Q: A proline juts from a surface loop of the target, a cysteine hydrolase family protein from Actinomycetes, and a nanobody is modelled against the patch around it. Here are the sequences, each numbered consecutively, with no antibody numbering scheme.

Target: MGYRIDGIDPRCAALLVIDMQNDFLLEGAPLEVAQGRAMMPVVNGAIAAARASGMPVLFTRHAHNRDGTDMGMFARIYPAVAERTALIDGTPGTELYADLDRSPEEPVLAKTRYSAFHGTDLRDRLAGVRTLVLCGVTTEDCVQATARDAMFLDFEVLVLSDAAATYDHPDAGQGGMSADEVHAATLVVLAQSTADVRTAEEFARLCGGVVGEPVVLGE

Starting nanobody: QVQLVESGGGLVQAGGSLRLSCAASGFTISSYVIWWYRQAPGKEREWVAAILVAEDKTWYADSVKGRFTISRDNAKNTVYLQMNSLKPEDTAVYYCNVNIKEGGPFATPYWGQGTQVTVSA

The predicted pose of the binder on its target:
Amino acid sequence: MGYRIDGIDPRCAALLVIDMQNDFLLEGAPLEVAQGRAMMPVVNGAIAAARASGMPVLFTRHAHNRDGTDMGMFARIYPAVAERTALIDGTPGTELYADLDRSPEEPVLAKTRYSAFHGTDLRDRLAGVRTLVLCGVTTEDCVQATARDAMFLDFEVLVLSDAAATYDHPDAGQGGMSADEVHAATLVVLAQSTADVRTAEEFARLCGGVVGEPVVLGE
Amino acid sequence: QVQLVESGGGLVQAGGSLRLSCAASGFTISSYVIWWYRQAPGKEREWVAAILVAEDKTWYADSVKGRFTISRDNAKNTVYLQMNSLKPEDTAVYYCNVNIKEGGPFATPYWGQGTQVTVSA
Repeated sequence: MGYRIDGIDPRCAALLVIDMQNDFLLEGAPLEVAQGRAMMPVVNGAIAAARASGMPVLFTRHAHNRDGTDMGMFARIYPAVAERTALIDGTPGTELYADLDRSPEEPVLAKTRYSAFHGTDLRDRLAGVRTLVLCGVTTEDCVQATARDAMFLDFEVLVLSDAAATYDHPDAGQGGMSADEVHAATLVVLAQSTADVRTAEEFARLCGGVVGEPVVLGE
Repeated sequence: QVQLVESGGGLVQAGGSLRLSCAASGFTISSYVIWWYRQAPGKEREWVAAILVAEDKTWYADSVKGRFTISRDNAKNTVYLQMNSLKPEDTAVYYCNVNIKEGGPFATPYWGQGTQVTVSA
């Protein structure tokens, strides 16, 4: 049961496209999410729908300093980050994937942790925003952490189920899960307690429905 | 076992040229991004150039763009870095790198031992 968003007012909403970068999306990338590459048309469709309704679109990029001083525990979890061969500012790995439909006017927020709110000015950039729409990679890390923080800050949160993706999780002592299983389980948890979970097509319809809604009362 | 071996370094006068080789074994370069990095004494390792072999797509750091060219020979399983118009600032140990998944969800970085390039003023 979770909550449902009845409609989206694009004037008070934003689409956040999370970490659609070469180090996650190139074939053979050190942190490759193949399903993230495969879903590119769906992500671009969501971007197009947001623009058509007048909704601002923001992007994030995960990027650590060239000297590695801002990695924290990521240096203990991700060998390529520890060795500065992945997610290092100034390399092509941190650039957004070429097929991602970003306009130069749409801001790109650099972050060093999973949540786009952690250690960034995202909350300030979202002043006046009531509804935050999330897509990108990975479902269980950056997307989920950002969804949780947004809900804690009292945003209405919408996660786009077919515009988020992850990778296979091998057995680390608790059993393994395929990318599809991790994705589905994460969305189940989010839908119960944190966010409305919809497809990009449903999102587009929610934006279209709001365009004609009356402004209530005094303004 | 995955191994990378750099060669072709040496001493050269400013304005000169060198060609570095990165010979790979234990994997096929055509399935990966191959990177060149360099490290000058007392400085952090920095990225120089990269090639996504499958798409023949290349990237260069601003400091070397127009002077360095990365290329590959799939039959020899080797990547090259042609360095022209060398400057004293290019003096460093040059390393090649590949990141390969081997049973975990994340790739393991592999490095060669490096080859010294010294550009005299």

What surrounds that proline?

A: It is the target's P30, flanked by L26, L31 and E32. The site also takes in the target's Y78 to T85, P92, Y167 and P170. All structures and binding outcomes here come from computation, not measurement. Each mutant is compared with the baseline, the best design so far.

Q: What does F106M+A107M do in the nanobody's CDR3?

A: It is predicted to weaken binding greatly. In the baseline, F106 lies against the target's L31, Y78 and Y167, while A107 rests on the target's P30 and shares a backbone hydrogen bond with it. The mutant has no reliable placement. Losing the ring or crowding the proline could each be responsible.

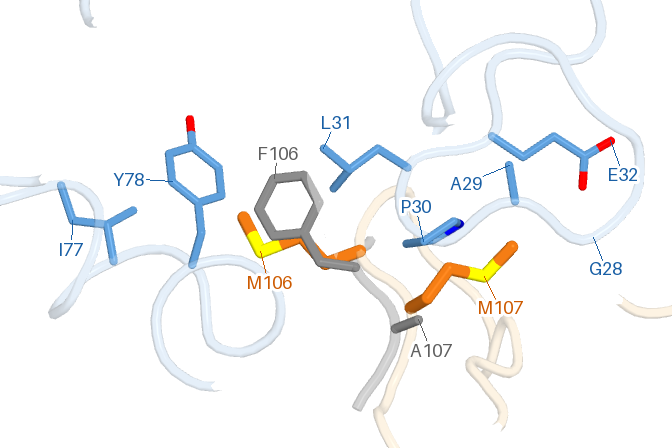
F106M+A107M near target P30, L31 and Y78, with old side chains gray, new ones orange and target residues blue. Dashes in these pictures mark polar contacts in a single prediction; a bond that most other predictions lack is treated as absent in the text.

Q: And W35V+A107L?

A: This is a far poorer predicted binder. In CDR1, W35 covers the target's P92, which the short valine cannot reach. L107 touches the target's P30 and L31 but loses its backbone bond, and the nanobody's K101 loses its bond to the backbone of target E32. New contact between nanobody V33 and target G28 does not compensate.

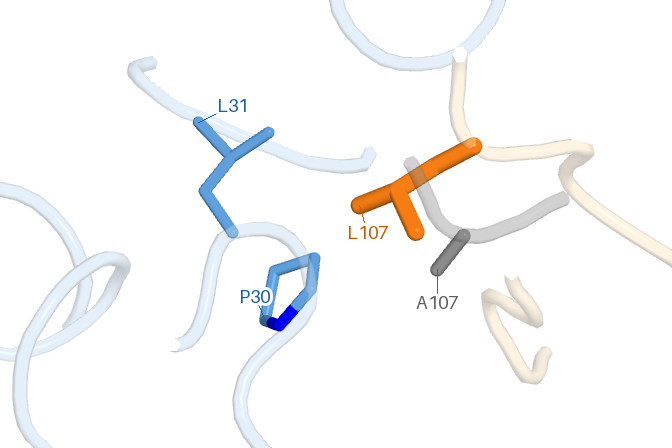
A107L beside target P30 and L31.

Q: What about introducing charges in CDR3 with N99D+P109K?

A: The pair is predicted to be severely damaging, leaving the docking uncertain. N99 normally touches the target's P30 and hydrogen-bonds to its T85, while P109 sits against target P79, A80 and E83. These close, largely uncharged contacts may accommodate charge badly.

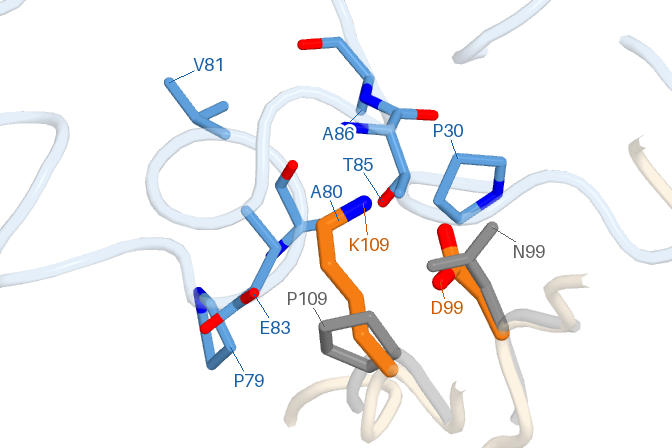
N99D+P109K overlaid on the baseline pose, near target P30, P79, E83 and T85.

Q: How does N97T+F106Y fare?

A: It is predicted to be tolerated, with no real gain, so the baseline stays. Tyrosine keeps phenylalanine's contacts with target L31, Y78 and Y167, as befits a similar flat ring. T97, also in CDR3, only grazes the target's T85, where N97 packs against it, but the nanobody's N99 gains a bond to that threonine's backbone.

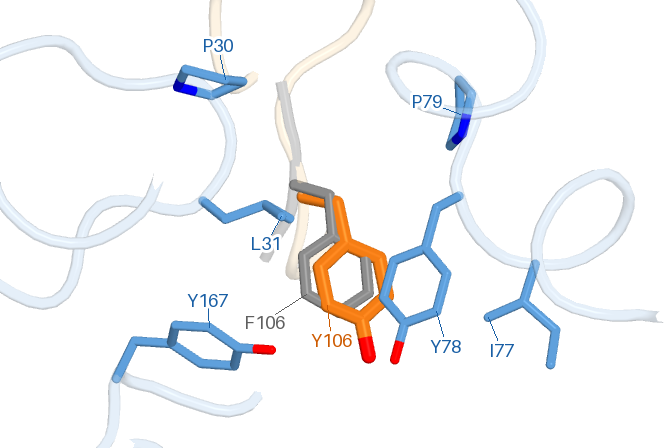
F106Y among target L31, Y78 and Y167.

Q: Next, N99R+F106I?

A: Expect a much weaker binder, with no trustworthy pose. Arginine is long and charged where asparagine fits between target P30 and T85. Isoleucine is hydrophobic but lacks the flat face F106 offers the target's tyrosines. Either could explain the loss.

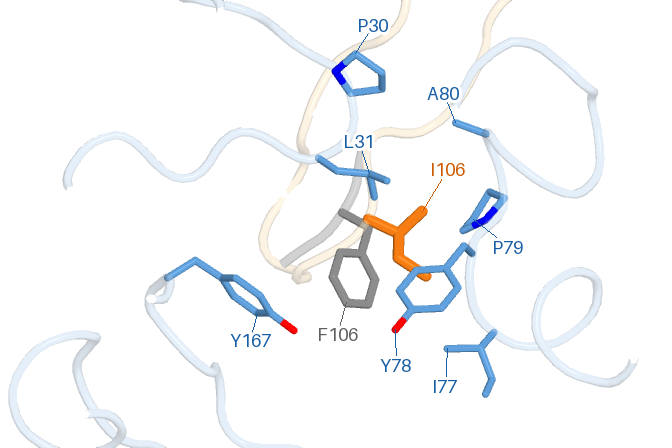
F106I overlaid on the baseline pose, near target L31, Y78 and Y167.

Q: What happens with N97Q+N99K?

A: Predicted binding weakens sharply, and no dependable arrangement emerges. Both original asparagines meet the target's T85, and both replacements are longer. Aspartate, arginine and lysine at 99 all accompany large losses, suggesting a need for a compact, neutral side chain, though none is tested alone.

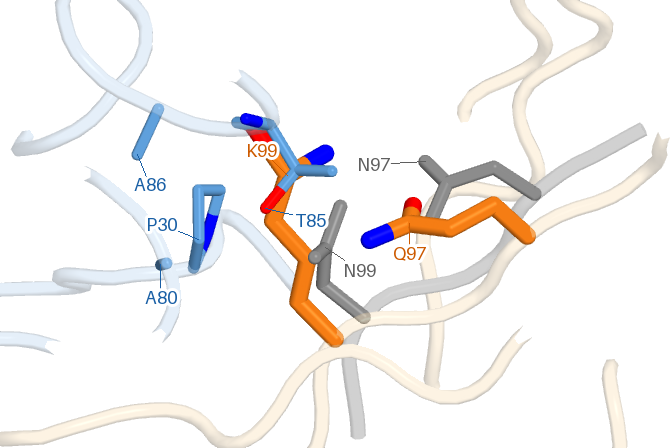
N97Q+N99K near target P30, A80 and T85.

Q: And P105S+F106E?

A: This is predicted to be highly damaging, again without a credible pose. In the baseline, CDR3's P105 leans on the target's Y167 and P170, next to the F106 ring. Serine and glutamate make this nonpolar tip polar, and burying a carboxylate beside target L31 is probably costly.

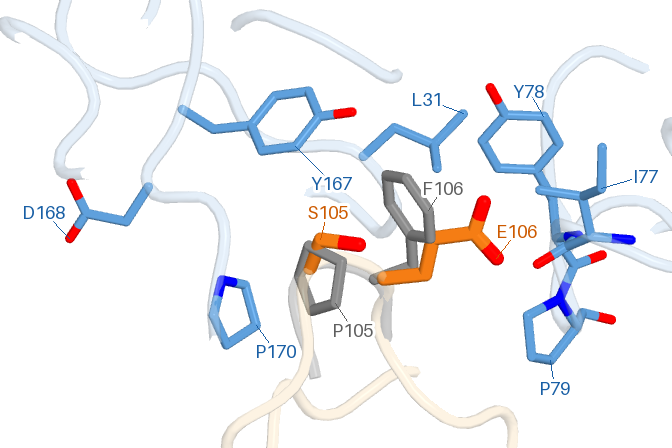
P105S+F106E overlaid on the baseline pose, near target L31, Y78, Y167 and P170.

Q: What of the smaller side chains in L52V+P109A?

A: They make a poorer predicted binder. In CDR2, V52 actually meets target L26 more closely than leucine does. But A109 gives up proline's packing on target P79, A80 and E83, only brushing E83 and T85, and the nanobody's N97 loses its packing on that threonine. The missing proline ring is the likelier cause.

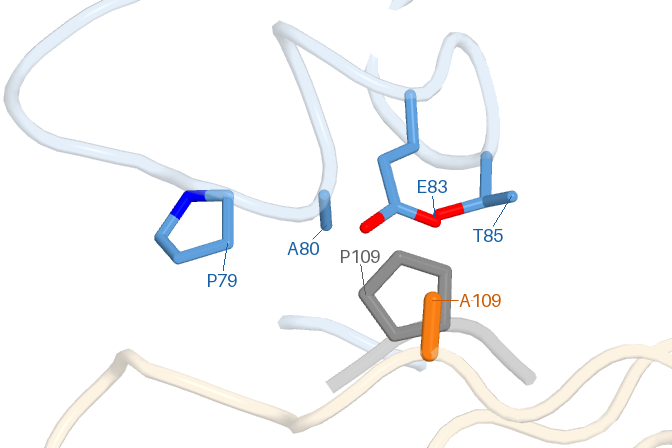
P109A near target P79, A80, E83 and T85.

Q: How about A54S+G104S?

A: This is a better predicted binder and becomes the baseline. Position 54 in CDR2 has no stable contact either way, and 104 in CDR3 still just skims target P170. Elsewhere, the nanobody's L52, V53 and W59 gain packing on target L26, E27 and N22 respectively, while its Y37 loses a bond to the backbone of target R84. The benefit may be indirect, through CDR2 settling closer.

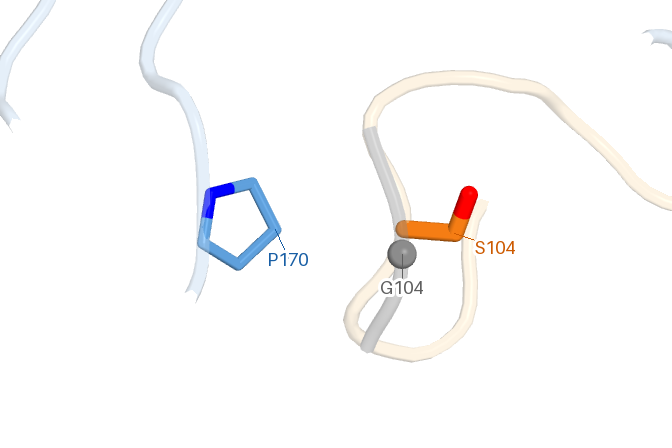
G104S beside target P170.

Q: With those serines in place, what does N97T+S104I do?

A: It is predicted to weaken binding. T97 again loosens contact with target T85, and isoleucine adds bulk without packing any better on target P170. The nanobody's Y37 and N99 gain bonds to the target's backbone, but its W59 leaves target N22. Since N97T is tolerated alongside F106Y, suspicion leans toward S104I, without proof.

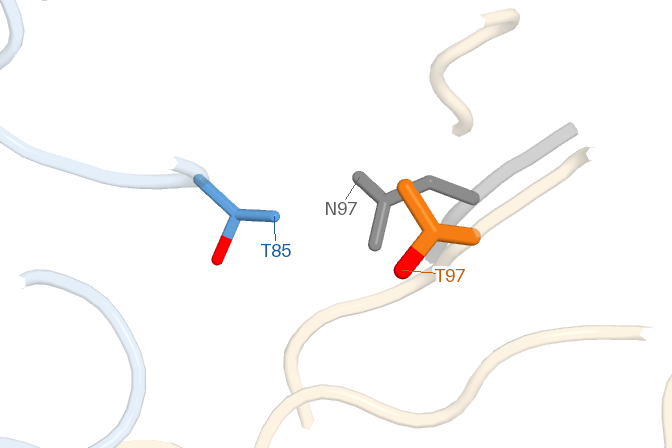
N97T beside target T85.

Q: And K101W+A107I?

A: The mutant is expected to be a far weaker binder, and its position on the target is unresolved. Tryptophan removes the CDR3 lysine that bonds to the backbone of target E32. Branched isoleucine may also crowd the close backbone approach to target P30.

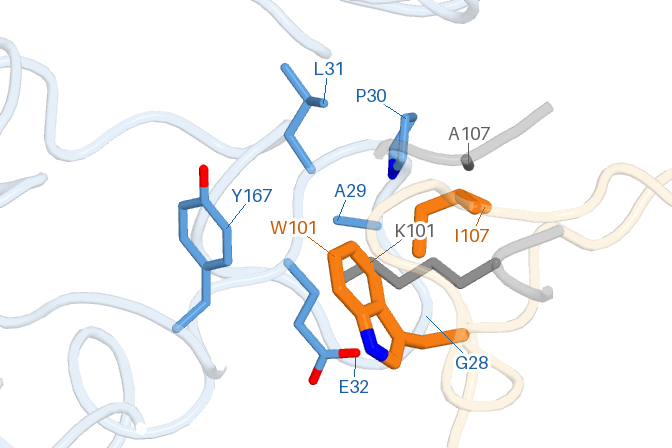
K101W+A107I near target P30, L31, E32 and Y167.

Q: What comes of G103D+P109S?

A: It is predicted to be very damaging. Position 103 in CDR3 hardly reaches target P170 as either residue. S109 forms a hydrogen bond to target T85 but surrenders the packing on target P79, A80 and E83. The bond seems a poor trade for proline's shape and rigidity, although the aspartate may contribute.

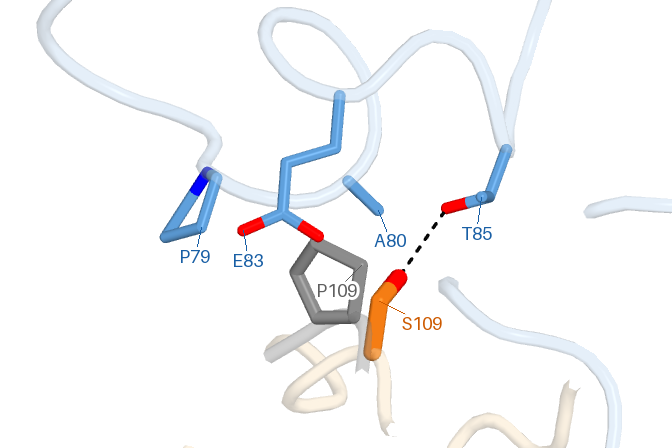
P109S near target P79, A80, E83 and T85.

Q: What about T28S+A107G?

A: This pair is predicted to be advantageous and is carried forward. The nanobody's position 28, in CDR1, makes no lasting contact before or after. G107 sheds alanine's packing on target P30 but keeps the backbone bond, and nanobody V33 gains a backbone bond with target G28. Removing the methyl group plausibly lets the chains nestle together, though T28S could play a part.

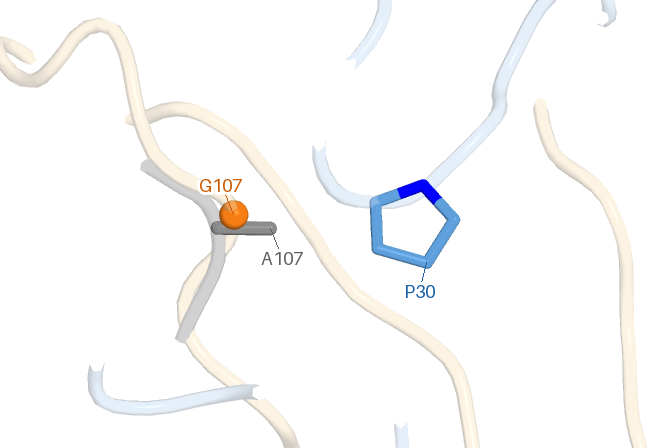
A107G beside target P30.

Q: Then L52S+D56G, both in CDR2?

A: It is predicted to strengthen binding, so the baseline now includes it. S52 gives up leucine's contact with target L26, and 56 stays clear of the target. Meanwhile nanobody V33 packs on target L26, W35 reaches target P30, and Y37 regains its bond to target R84, although W59 loses target N22. Less bulk in CDR2 may let CDR1 seat better.

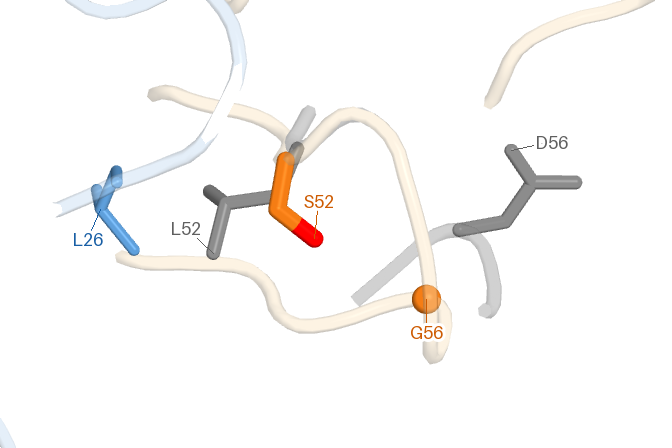
L52S+D56G with target L26.

Q: How does Y32G+P105G compare?

A: Predicted binding is essentially unchanged, and neither replacement is kept. The nanobody's position 32, in CDR1, only brushes target G28 either way. G105 loses proline's packing on target Y167 and P170. Nanobody S31 gains a backbone bond with target G28 as V33 loses its own, so gains and losses may cancel. P105 appears dispensable in this setting.

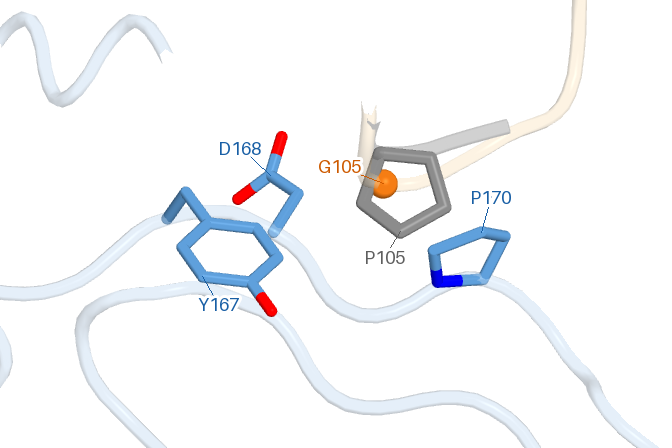
P105G near target Y167, D168 and P170.

Q: And G103M+G107L?

A: This mutant is expected to be a weaker binder. M103 loses glycine's faint contact with target P170. L107 packs on target L31 and Y78, but its backbone bond moves from target P30 to A80. The nanobody's F106 loses target L31, and its K101 loses the bond to target E32. Leucine appears to push CDR3 out of place.

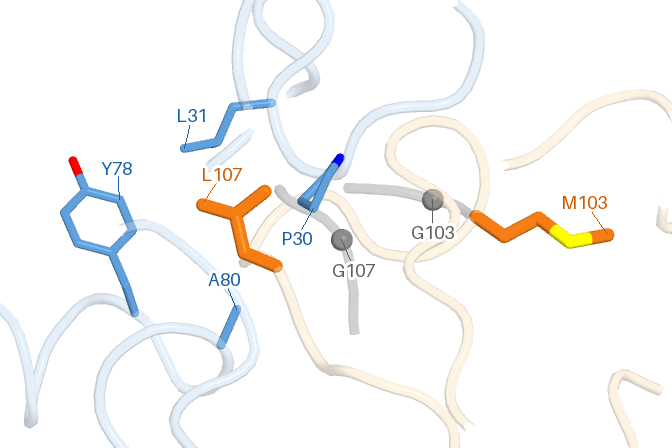
G103M+G107L near target P30, L31, Y78 and A80.

Q: Which design is best overall?

A: The one carrying T28S+L52S+A54S+D56G+G104S+A107G, a far better predicted binder than the start, with a confidently modelled interface.

Its sequence: QVQLVESGGGLVQAGGSLRLSCAASGFSISSYVIWWYRQAPGKEREWVAAISVSEGKTWYADSVKGRFTISRDNAKNTVYLQMNSLKPEDTAVYYCNVNIKEGSPFGTPYWGQGTQVTVSA

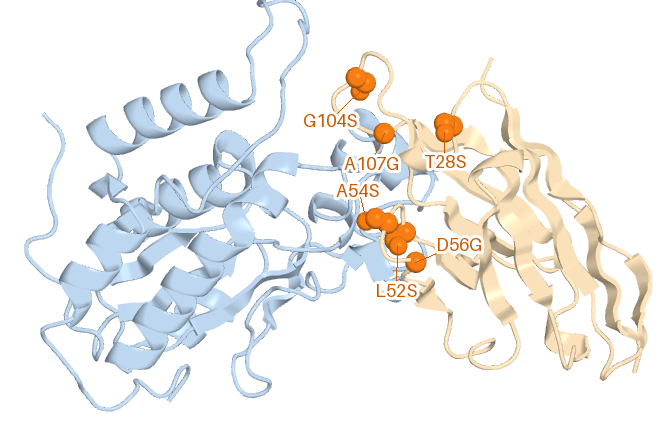
The final complex, with the target pale blue, the nanobody pale orange and side chains that differ from the start as orange spheres.

Q: What does this target want from a binder?

A: The predictions favor a close backbone approach to its P30 loop, through nanobody G107 and V33, with K101 bonding to target E32. They favor an aromatic ring at 106 against target L31, Y78 and Y167, proline at 109 against target P79 and A80, and compact, neutral asparagine at 99 beside target T85.

The nanobody's W35, W47 and W59 cover target P92. Its framework Y37 and W111 hydrogen-bond to target R84 and E83 respectively, and its E44 forms a salt bridge with that arginine. Of these residues only W35 is varied, so their importance is mostly inferred from contacts.

Small side chains at 52, 54, 56 and 104 accompany predicted gains, perhaps by helping neighbours fit. The predictions argue against bulk at 107, charge at 99, a nonaromatic residue at 106 and losing W35 or P109, with the caution that every replacement is judged as part of a pair.